Q: The target is the HicA toxin of a Kocuria toxin-antitoxin system: MARLPKEIAKAAKIAEAAGWRVDIRQGKALFFPADKTQGPVTVHFTESDWRAHRNFIAHLRRAGLKI

The starting binder is a nanobody, numbered sequentially: EVQLVESGGGVVQPGGSLRLSCAASGFISSFDPMYWYRQAAGIERELIAAINFLGSTYYVDSVKGRFTISRDNSENTMYLQMNSLRAEDTGLYYCARDTADTPGDDDVDPDIWGQGTLVTVSS

In silico complex, binder last:
């Protein structure tokens, strides 16, 4: 069972403080923007595709998260 | 307004080691990917190592097993440990930061660069 990385937990706290809802699943997290016209931003944190993790951050920022 | 400053370059014999540092002069989000590039004379800069916010790394094949990228987010500093250096590793080494504010089709997109630190591997 994969542990939640502390960096994902940090992002989740920032998002929740900004009115987002975060849903933690096994191996992934779904970040639901406060702006309900936007879909969730998903990160798969148990795989080592380092480029995909860059795009996760970029999508959070585009959805308005100050991170 | 954020500046990256590389240090640790120098002249070293083949087989030797160097540790490069990349220090930021301002705030860098711990969520930003960071990179090392290398430029040999007459050649375009090449990405040689990358590290993302989760600690996942990339290395170009020519340095894999010899170079190790790491970052210390509490010090806003990134490092490149270079072991078993070869003459072909000679070049100007740049650190770079990707602000990661625009989603892309899997490409790295560095937008802040250091000035470079020179590494010369010669006997």
């Amino acid at each position: 069972m994969a542990r939640l990385p502390k960096e994902i937990a940090k992002a989740a706290k920032i998002a929740e403080a900004a009115g987002w809802r975060v849903d933690i699943r096994q191996g992934k997290a779904l970040f639901f923007p406060a702006d309900k016209t936007q879909g969730p931003v998903t990160v798969h944190f148990t795989e080592s595709d380092w480029r995909a993790h860059r795009n996760f951050i970029a999508h959070l920022r585009r959805a308005g998260l100050k991170i | 307004e954020v500046q990256l400053v590389e240090s640790g370059g120098g002249v070293v014999q083949p087989g030797g080691s160097l540790r490069l540092s990349c220090a930021a002069s301002g705030f860098i989000s711990s969520f930003d990917p960071m990179y090392w590039y290398r430029q040999a004379a007459g050649i375009e800069r090449e990405l040689i190592a990358a590290i993302n916010f989760l600690g996942s790394t990339y290395y170009v094949d020519s340095v894999k097993g010899r170079f190790t990228i790491s970052r210390d987010n509490s010090e806003n500093t990134m490092y490149l440990q270079m072991n078993s250096l070869r003459a072909e590793d000679t070049g100007l080494y740049y650190c770079a930061r990707d602000t990661a504010d625009t989603p892309g089709d899997d490409d790295v997109d560095p937008d802040i660069w250091g000035q470079g630190t020179l590494v010369t591997v010669s006997s």

Where do they meet?

A: On a mostly helical target surface, with a hydrophobic patch around Ile8, Ala11, Phe56, Ile57 and Ile67, the ring of Trp50, and positive charges from Lys10, Arg51, Arg54, Arg61 and Arg62. All structures and binding outcomes here are computed predictions, not measurements.

Q: What about a binder mutant with glycine in place of Ala100 and proline in place of Asp107? Ala100 meets the target's Arg54 and Arg61; Asp107 grazes Arg54.

A: It is predicted to bind worse than the start, which remains the baseline. Gly100 loses a backbone hydrogen bond to Arg61, perhaps through added flexibility, and Pro107 finds no lasting partner.

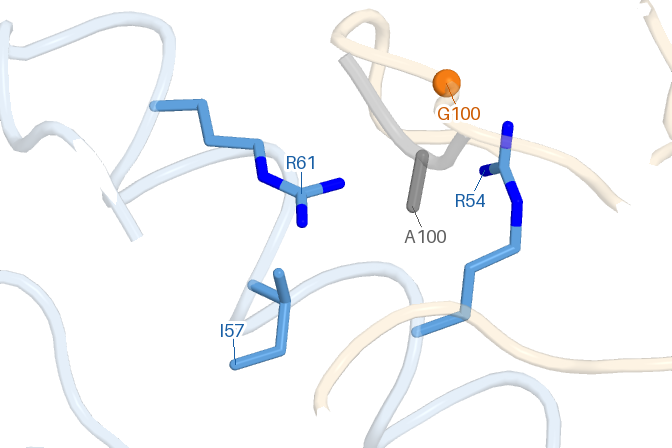
Glycine (orange) in place of Ala100 (gray), with target Arg54, Ile57 and Arg61 (blue). Throughout, dashed lines are the polar contacts of just the one model drawn; the text goes by what most predictions agree on, which may be fewer bonds.

Q: And alanine in place of Ser30, tyrosine in place of Asn52 and isoleucine in place of Val108? Ser30 hydrogen-bonds to target Lys10, and Asn52 to Trp50 and His53; Val108 touches Trp50.

A: Predicted binding is reduced. Tyr52 still touches Trp50, but Ile108 does not, and those hydrogen bonds vanish, which probably contributes.

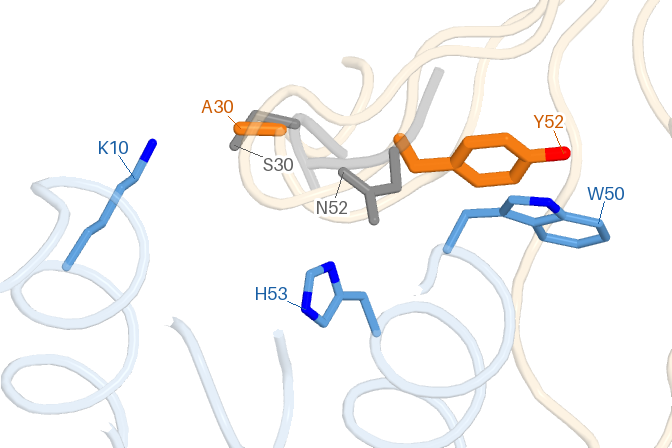
Tyrosine in place of Asn52 and alanine in place of Ser30, with target Lys10, Trp50 and His53.

Q: Threonine in place of Asp101 and serine in place of Gly104? The original backbones hydrogen-bond to target Arg62 and Asn55, respectively.

A: Predicted binding is improved, making this the baseline. Thr101 only brushes the target's Arg54 and Ala58, and Ser104 its Asn55, so the contacts don't explain the gain.

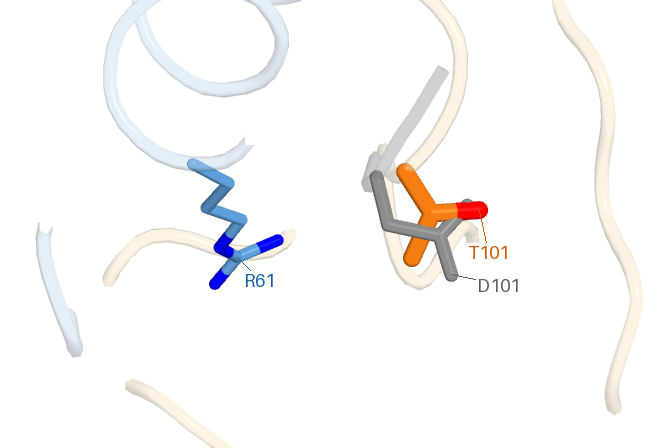
Threonine in place of Asp101, with target Arg61.

Q: What about tyrosine in place of both Phe31 and Thr99, with isoleucine in place of Tyr35? Phe31 covers the hydrophobic patch, Thr99's backbone bonds to target Arg61, and Tyr35 touches target Trp50.

A: This mutant is predicted to bind worse. Tyr31 hydrogen-bonds to the target backbone and Tyr99 lies against Arg61, but Ile35 loses Trp50. The binder's Ser29 and Ser30 also lose hydrogen bonds, suggesting a shifted loop.

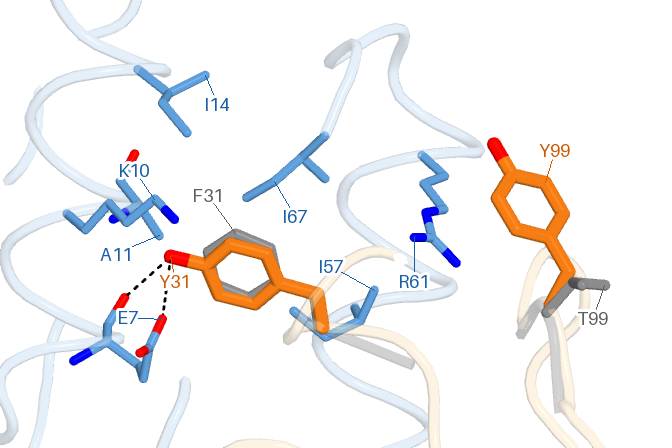
Tyrosine in place of Phe31 and Thr99, with target Glu7, Ala11 and Arg61.

Q: Glutamate in place of Asp32, with tyrosine in place of both Leu54 and Asp98? The aspartates form salt bridges to target Arg61 and Arg54; Leu54 touches target Pro5, Ile8, Phe45 and His53.

A: Predicted binding is greatly reduced, and no reliable complex emerges. Disrupted charge pairing or crowding could be responsible.

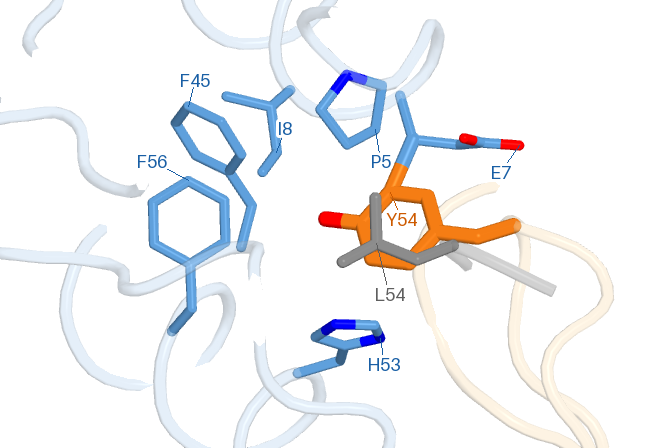
Tyrosine in place of Leu54, with target Pro5, Ile8, Phe45 and His53.

Q: Tryptophan in place of both Phe31, on the hydrophobic patch, and Ala100, against target Arg54?

A: Predicted binding is reduced. Trp31 stays on the patch and Trp100 reaches target Trp50, His53 and Ile57, but the binder's Ser30, Pro33 and Leu54 each lose a contact. The larger rings may displace their neighbours.

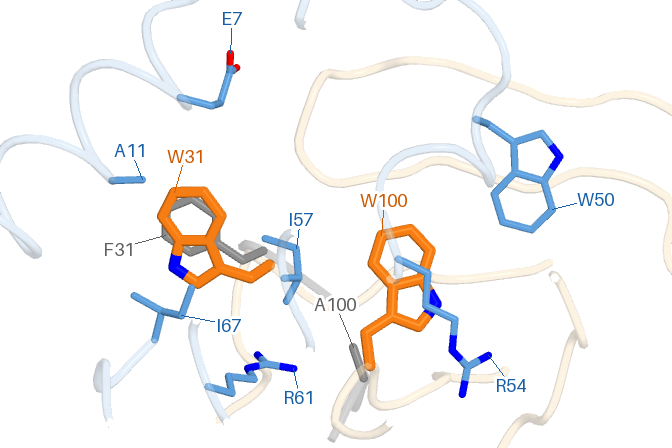
Tryptophan in place of Phe31 and Ala100, with target Trp50, Arg54 and Ile57.

Q: Valine in place of Phe31, serine in place of Tyr35 and phenylalanine in place of Ala100? The originals meet the target's hydrophobic patch, Trp50 and Arg54, respectively.

A: That is predicted to bind far worse, with no dependable placement. Removing two aromatic rings plausibly costs packing that the added ring cannot replace.

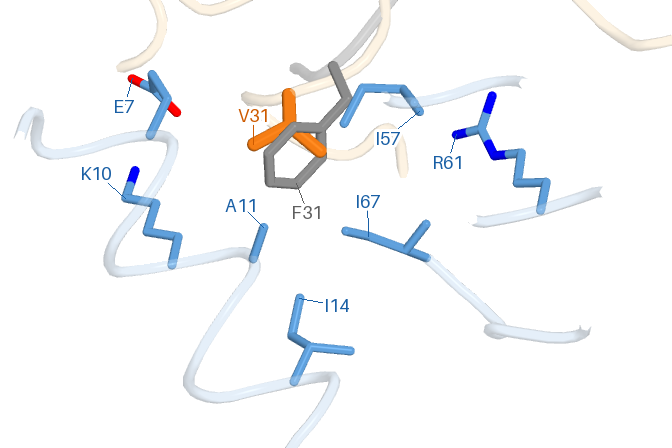
Valine in place of Phe31, with target Ala11, Ile57 and Ile67.

Q: Tyrosine in place of Phe31, on that patch, and phenylalanine in place of Pro103, which rests against target Ala58, His59 and Arg62?

A: Predicted binding is sharply reduced, and the binder's position is uncertain. Proline's rigid ring may be needed to shape this loop, though its effect isn't isolated.

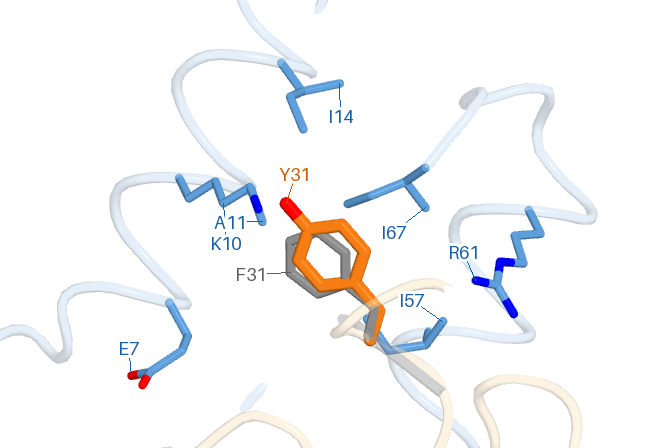
Tyrosine in place of Phe31, overlaid on the baseline pose, with target Ala11 and Ile57.

Q: Tryptophan in place of Ala50, lysine in place of Phe53 and glutamine in place of Ser56? Ala50 and Ser56 touch target Trp50; Phe53 sits among target Glu7, Ile8, His53, Phe56 and Ile57.

A: It is predicted to bind far worse, without a trustworthy structure. Burying lysine's charge and crowding the target's Trp50 are both plausible causes.

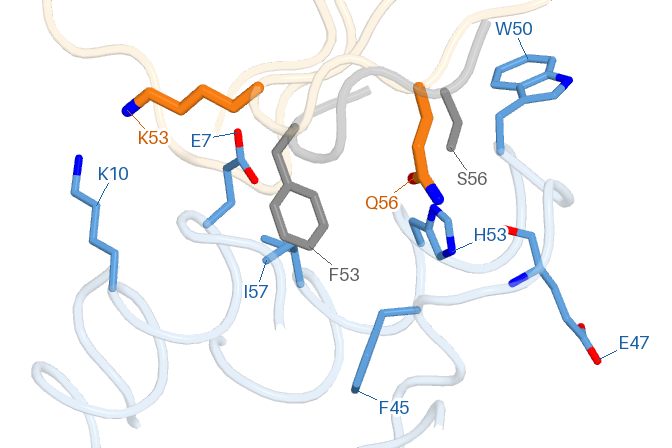
Lysine in place of Phe53 and glutamine in place of Ser56, overlaid on the baseline pose, with target Trp50, His53 and Ile57.

Q: Isoleucine in place of Ser29, which hydrogen-bonds to target Arg61, and serine in place of Val108, which touches target Trp50?

A: Predicted binding is greatly reduced. Neither replacement keeps a stable contact, probably because isoleucine lacks the hydroxyl and serine offers little nonpolar surface.

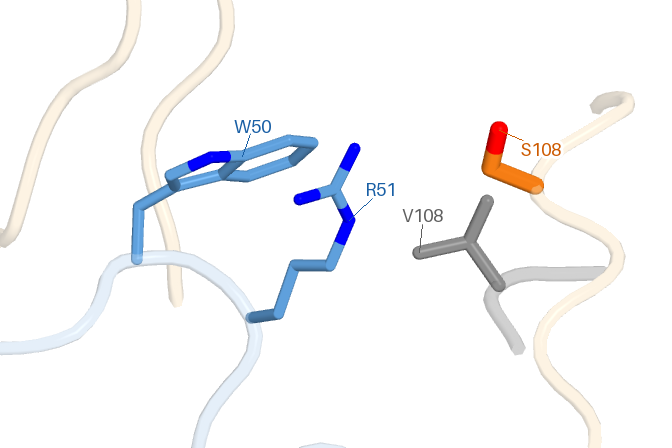
Serine in place of Val108, with target Trp50 and Arg51.

Q: Threonine in place of Phe31, on the hydrophobic patch, and arginine in place of Tyr35, beside target Trp50?

A: This pair is predicted to bind far worse. Thr31 gains hydrogen bonds but covers less of the patch, while Arg35 approaches target Arg54, where repulsion is likely.

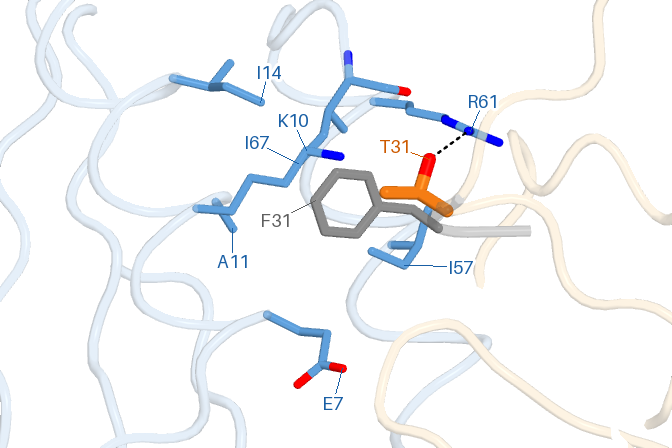
Threonine in place of Phe31, with target Ile57, Arg61 and Ile67.

Q: Threonine in place of Ile28 and proline in place of Asp107? Neither original consistently touches the target.

A: Predicted binding is improved, and both mutations join the baseline. Thr28 stays out of contact, while Pro107 and Val108 now lie against target Arg51. Proline may set the loop favorably, although it also appears in the unfavorable Gly100 mutant.

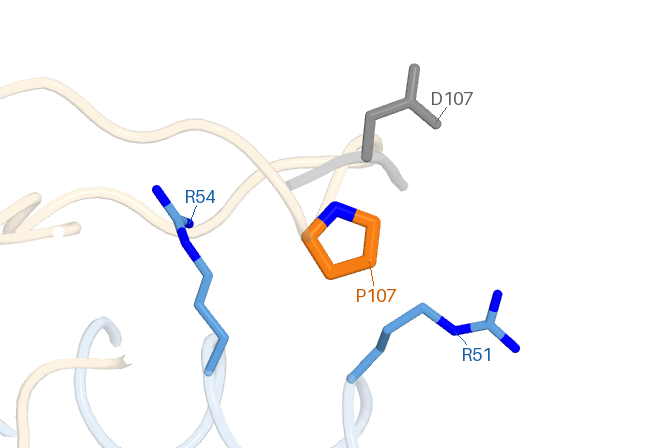
Proline in place of Asp107, with target Arg51 and Arg54.

Q: Leucine in place of Asp106, phenylalanine in place of Val108 and asparagine in place of Asp109? Asp106 has no regular partner, Val108 touches target Trp50 and Arg51, and Asp109 grazes target Arg54.

A: The mutant is predicted to bind better and becomes the baseline. Leu106 skims Arg51 and Arg54, Phe108 meets Trp50, and Asn109 settles against Arg54. Ring-to-ring packing and a closer fit may both help.

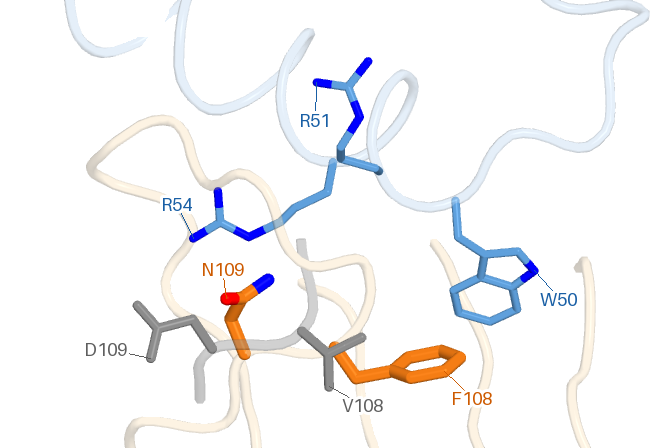
Phenylalanine in place of Val108 and asparagine in place of Asp109, with target Trp50, Arg51 and Arg54.

Q: Tyrosine in place of Phe31, lysine in place of Asp98 and threonine in place of Phe108? The originals engage the target's hydrophobic patch, Arg54 and Trp50, respectively.

A: Predicted binding is greatly reduced. Tyr31 hydrogen-bonds to target Glu7 and Ala11, but Lys98 and Thr108 disengage. The lost salt bridge and ring packing probably outweigh the new bonds.

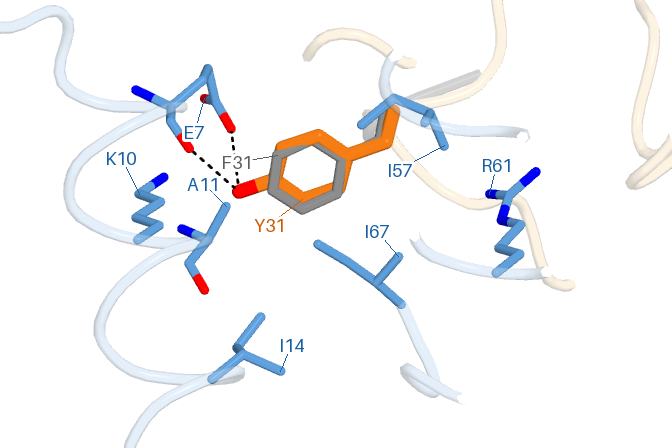
Tyrosine in place of Phe31, with target Glu7, Ala11 and Ile57.

Q: Arginine in place of Ser29 and aspartate in place of Asn109? Ser29 hydrogen-bonds to target Arg61 and Ile67; Asn109 rests on target Arg54.

A: It is predicted to bind worse. Arg29 keeps the Ile67 bond but brings positive charge near Arg61, and Asp109 only grazes Arg54. Either could be costly.

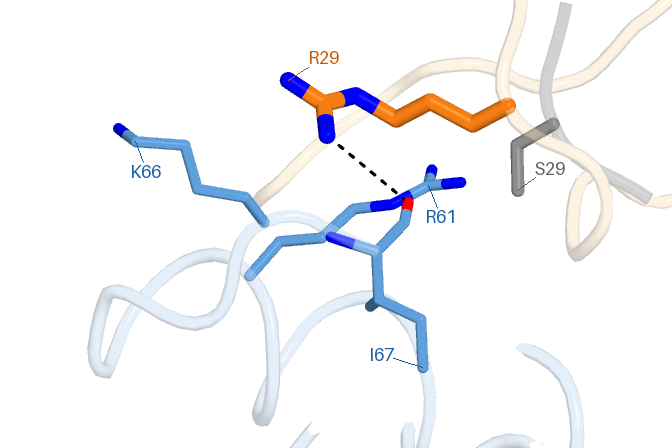
Arginine in place of Ser29, with target Arg61, Lys66 and Ile67.

Q: Leucine in place of Ala50, against target Trp50, and glycine in place of Pro103, against target Ala58, His59 and Arg62?

A: Predicted binding is sharply reduced. Leu50 retains Trp50, but Gly103 makes only glancing contacts and the binder's Ser104 loses a backbone bond to target Asn55, suggesting a loosened loop.

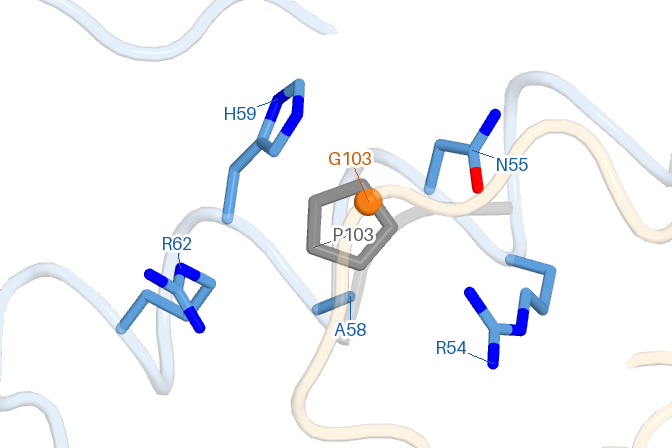
Glycine in place of Pro103, with target Ala58, His59 and Arg62.

Q: Asparagine in place of Ser29, bonded to target Arg61 and Ile67, and lysine in place of Phe53, on the hydrophobic patch?

A: This is predicted to bind far worse, with no convincing arrangement. Both Lys53 mutants behave this way, hinting that the patch disfavors lysine, though neither isolates it.

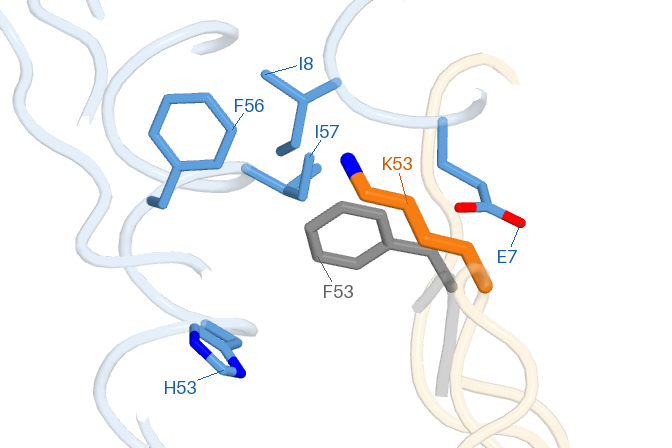
Lysine in place of Phe53, overlaid on the baseline pose, with target Ile8, Phe56 and Ile57.

Q: Arginine in place of Ser29 and serine in place of Asp32, both partners of target Arg61?

A: Predicted binding is greatly reduced. Arg29 lies against target Ile67, and Ser32 offers Arg61 a hydrogen bond instead of a salt bridge. The loop probably becomes too positive for this surface.

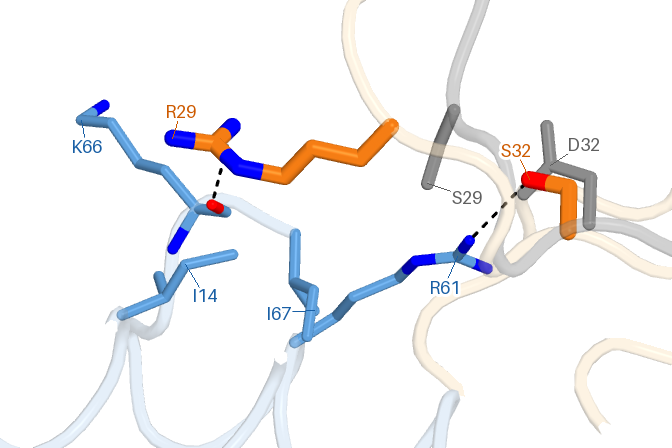
Arginine in place of Ser29 and serine in place of Asp32, with target Arg61 and Ile67.

Q: Proline in place of Asp32 and phenylalanine in place of Asp98, the partners of target Arg61 and Arg54?

A: The mutant is predicted to bind far worse and cannot be placed reliably. Neither replacement can form a salt bridge, a likely reason.

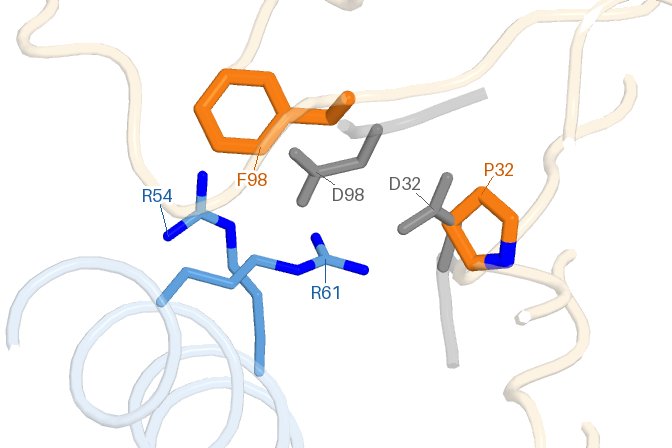
Proline in place of Asp32 and phenylalanine in place of Asp98, overlaid on the baseline pose, with target Arg54 and Arg61.

Q: Which design is best overall?

A: The baseline carrying Thr28, Thr101, Ser104, Leu106, Pro107, Phe108 and Asn109. It is predicted to bind far better than the start, with a confidently modelled interface. Its sequence is: EVQLVESGGGVVQPGGSLRLSCAASGFTSSFDPMYWYRQAAGIERELIAAINFLGSTYYVDSVKGRFTISRDNSENTMYLQMNSLRAEDTGLYYCARDTATTPSDLPFNPDIWGQGTLVTVSS

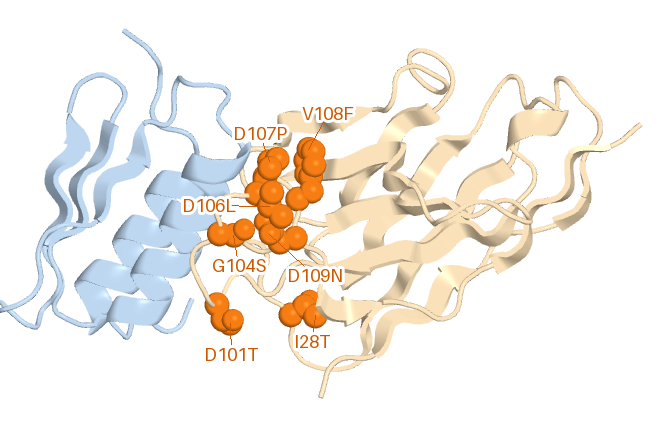
The final complex, with the target pale blue, the binder pale orange and changed side chains as orange spheres.

Q: What does this target want from a binder?

A: The predictions favor nonpolar Phe31, Phe53 and Leu54 on the hydrophobic patch, with acidic Asp32 and Asp98 paired to target Arg61 and Arg54. They also favor small hydrogen-bonding side chains at binder positions 29 and 30, compact Ala100 and rigid Pro103. The predicted gains involve the third binding loop, shedding aspartates that form no salt bridge and setting Pro107, Phe108 and Asn109 against target Arg51, Trp50 and Arg54.

They disfavor positive charge near the target's arginines, lysine on the patch, broken salt bridges, and larger, smaller or more polar replacements for the binder's Phe31. Since every mutant combines mutations, each preference remains an inference.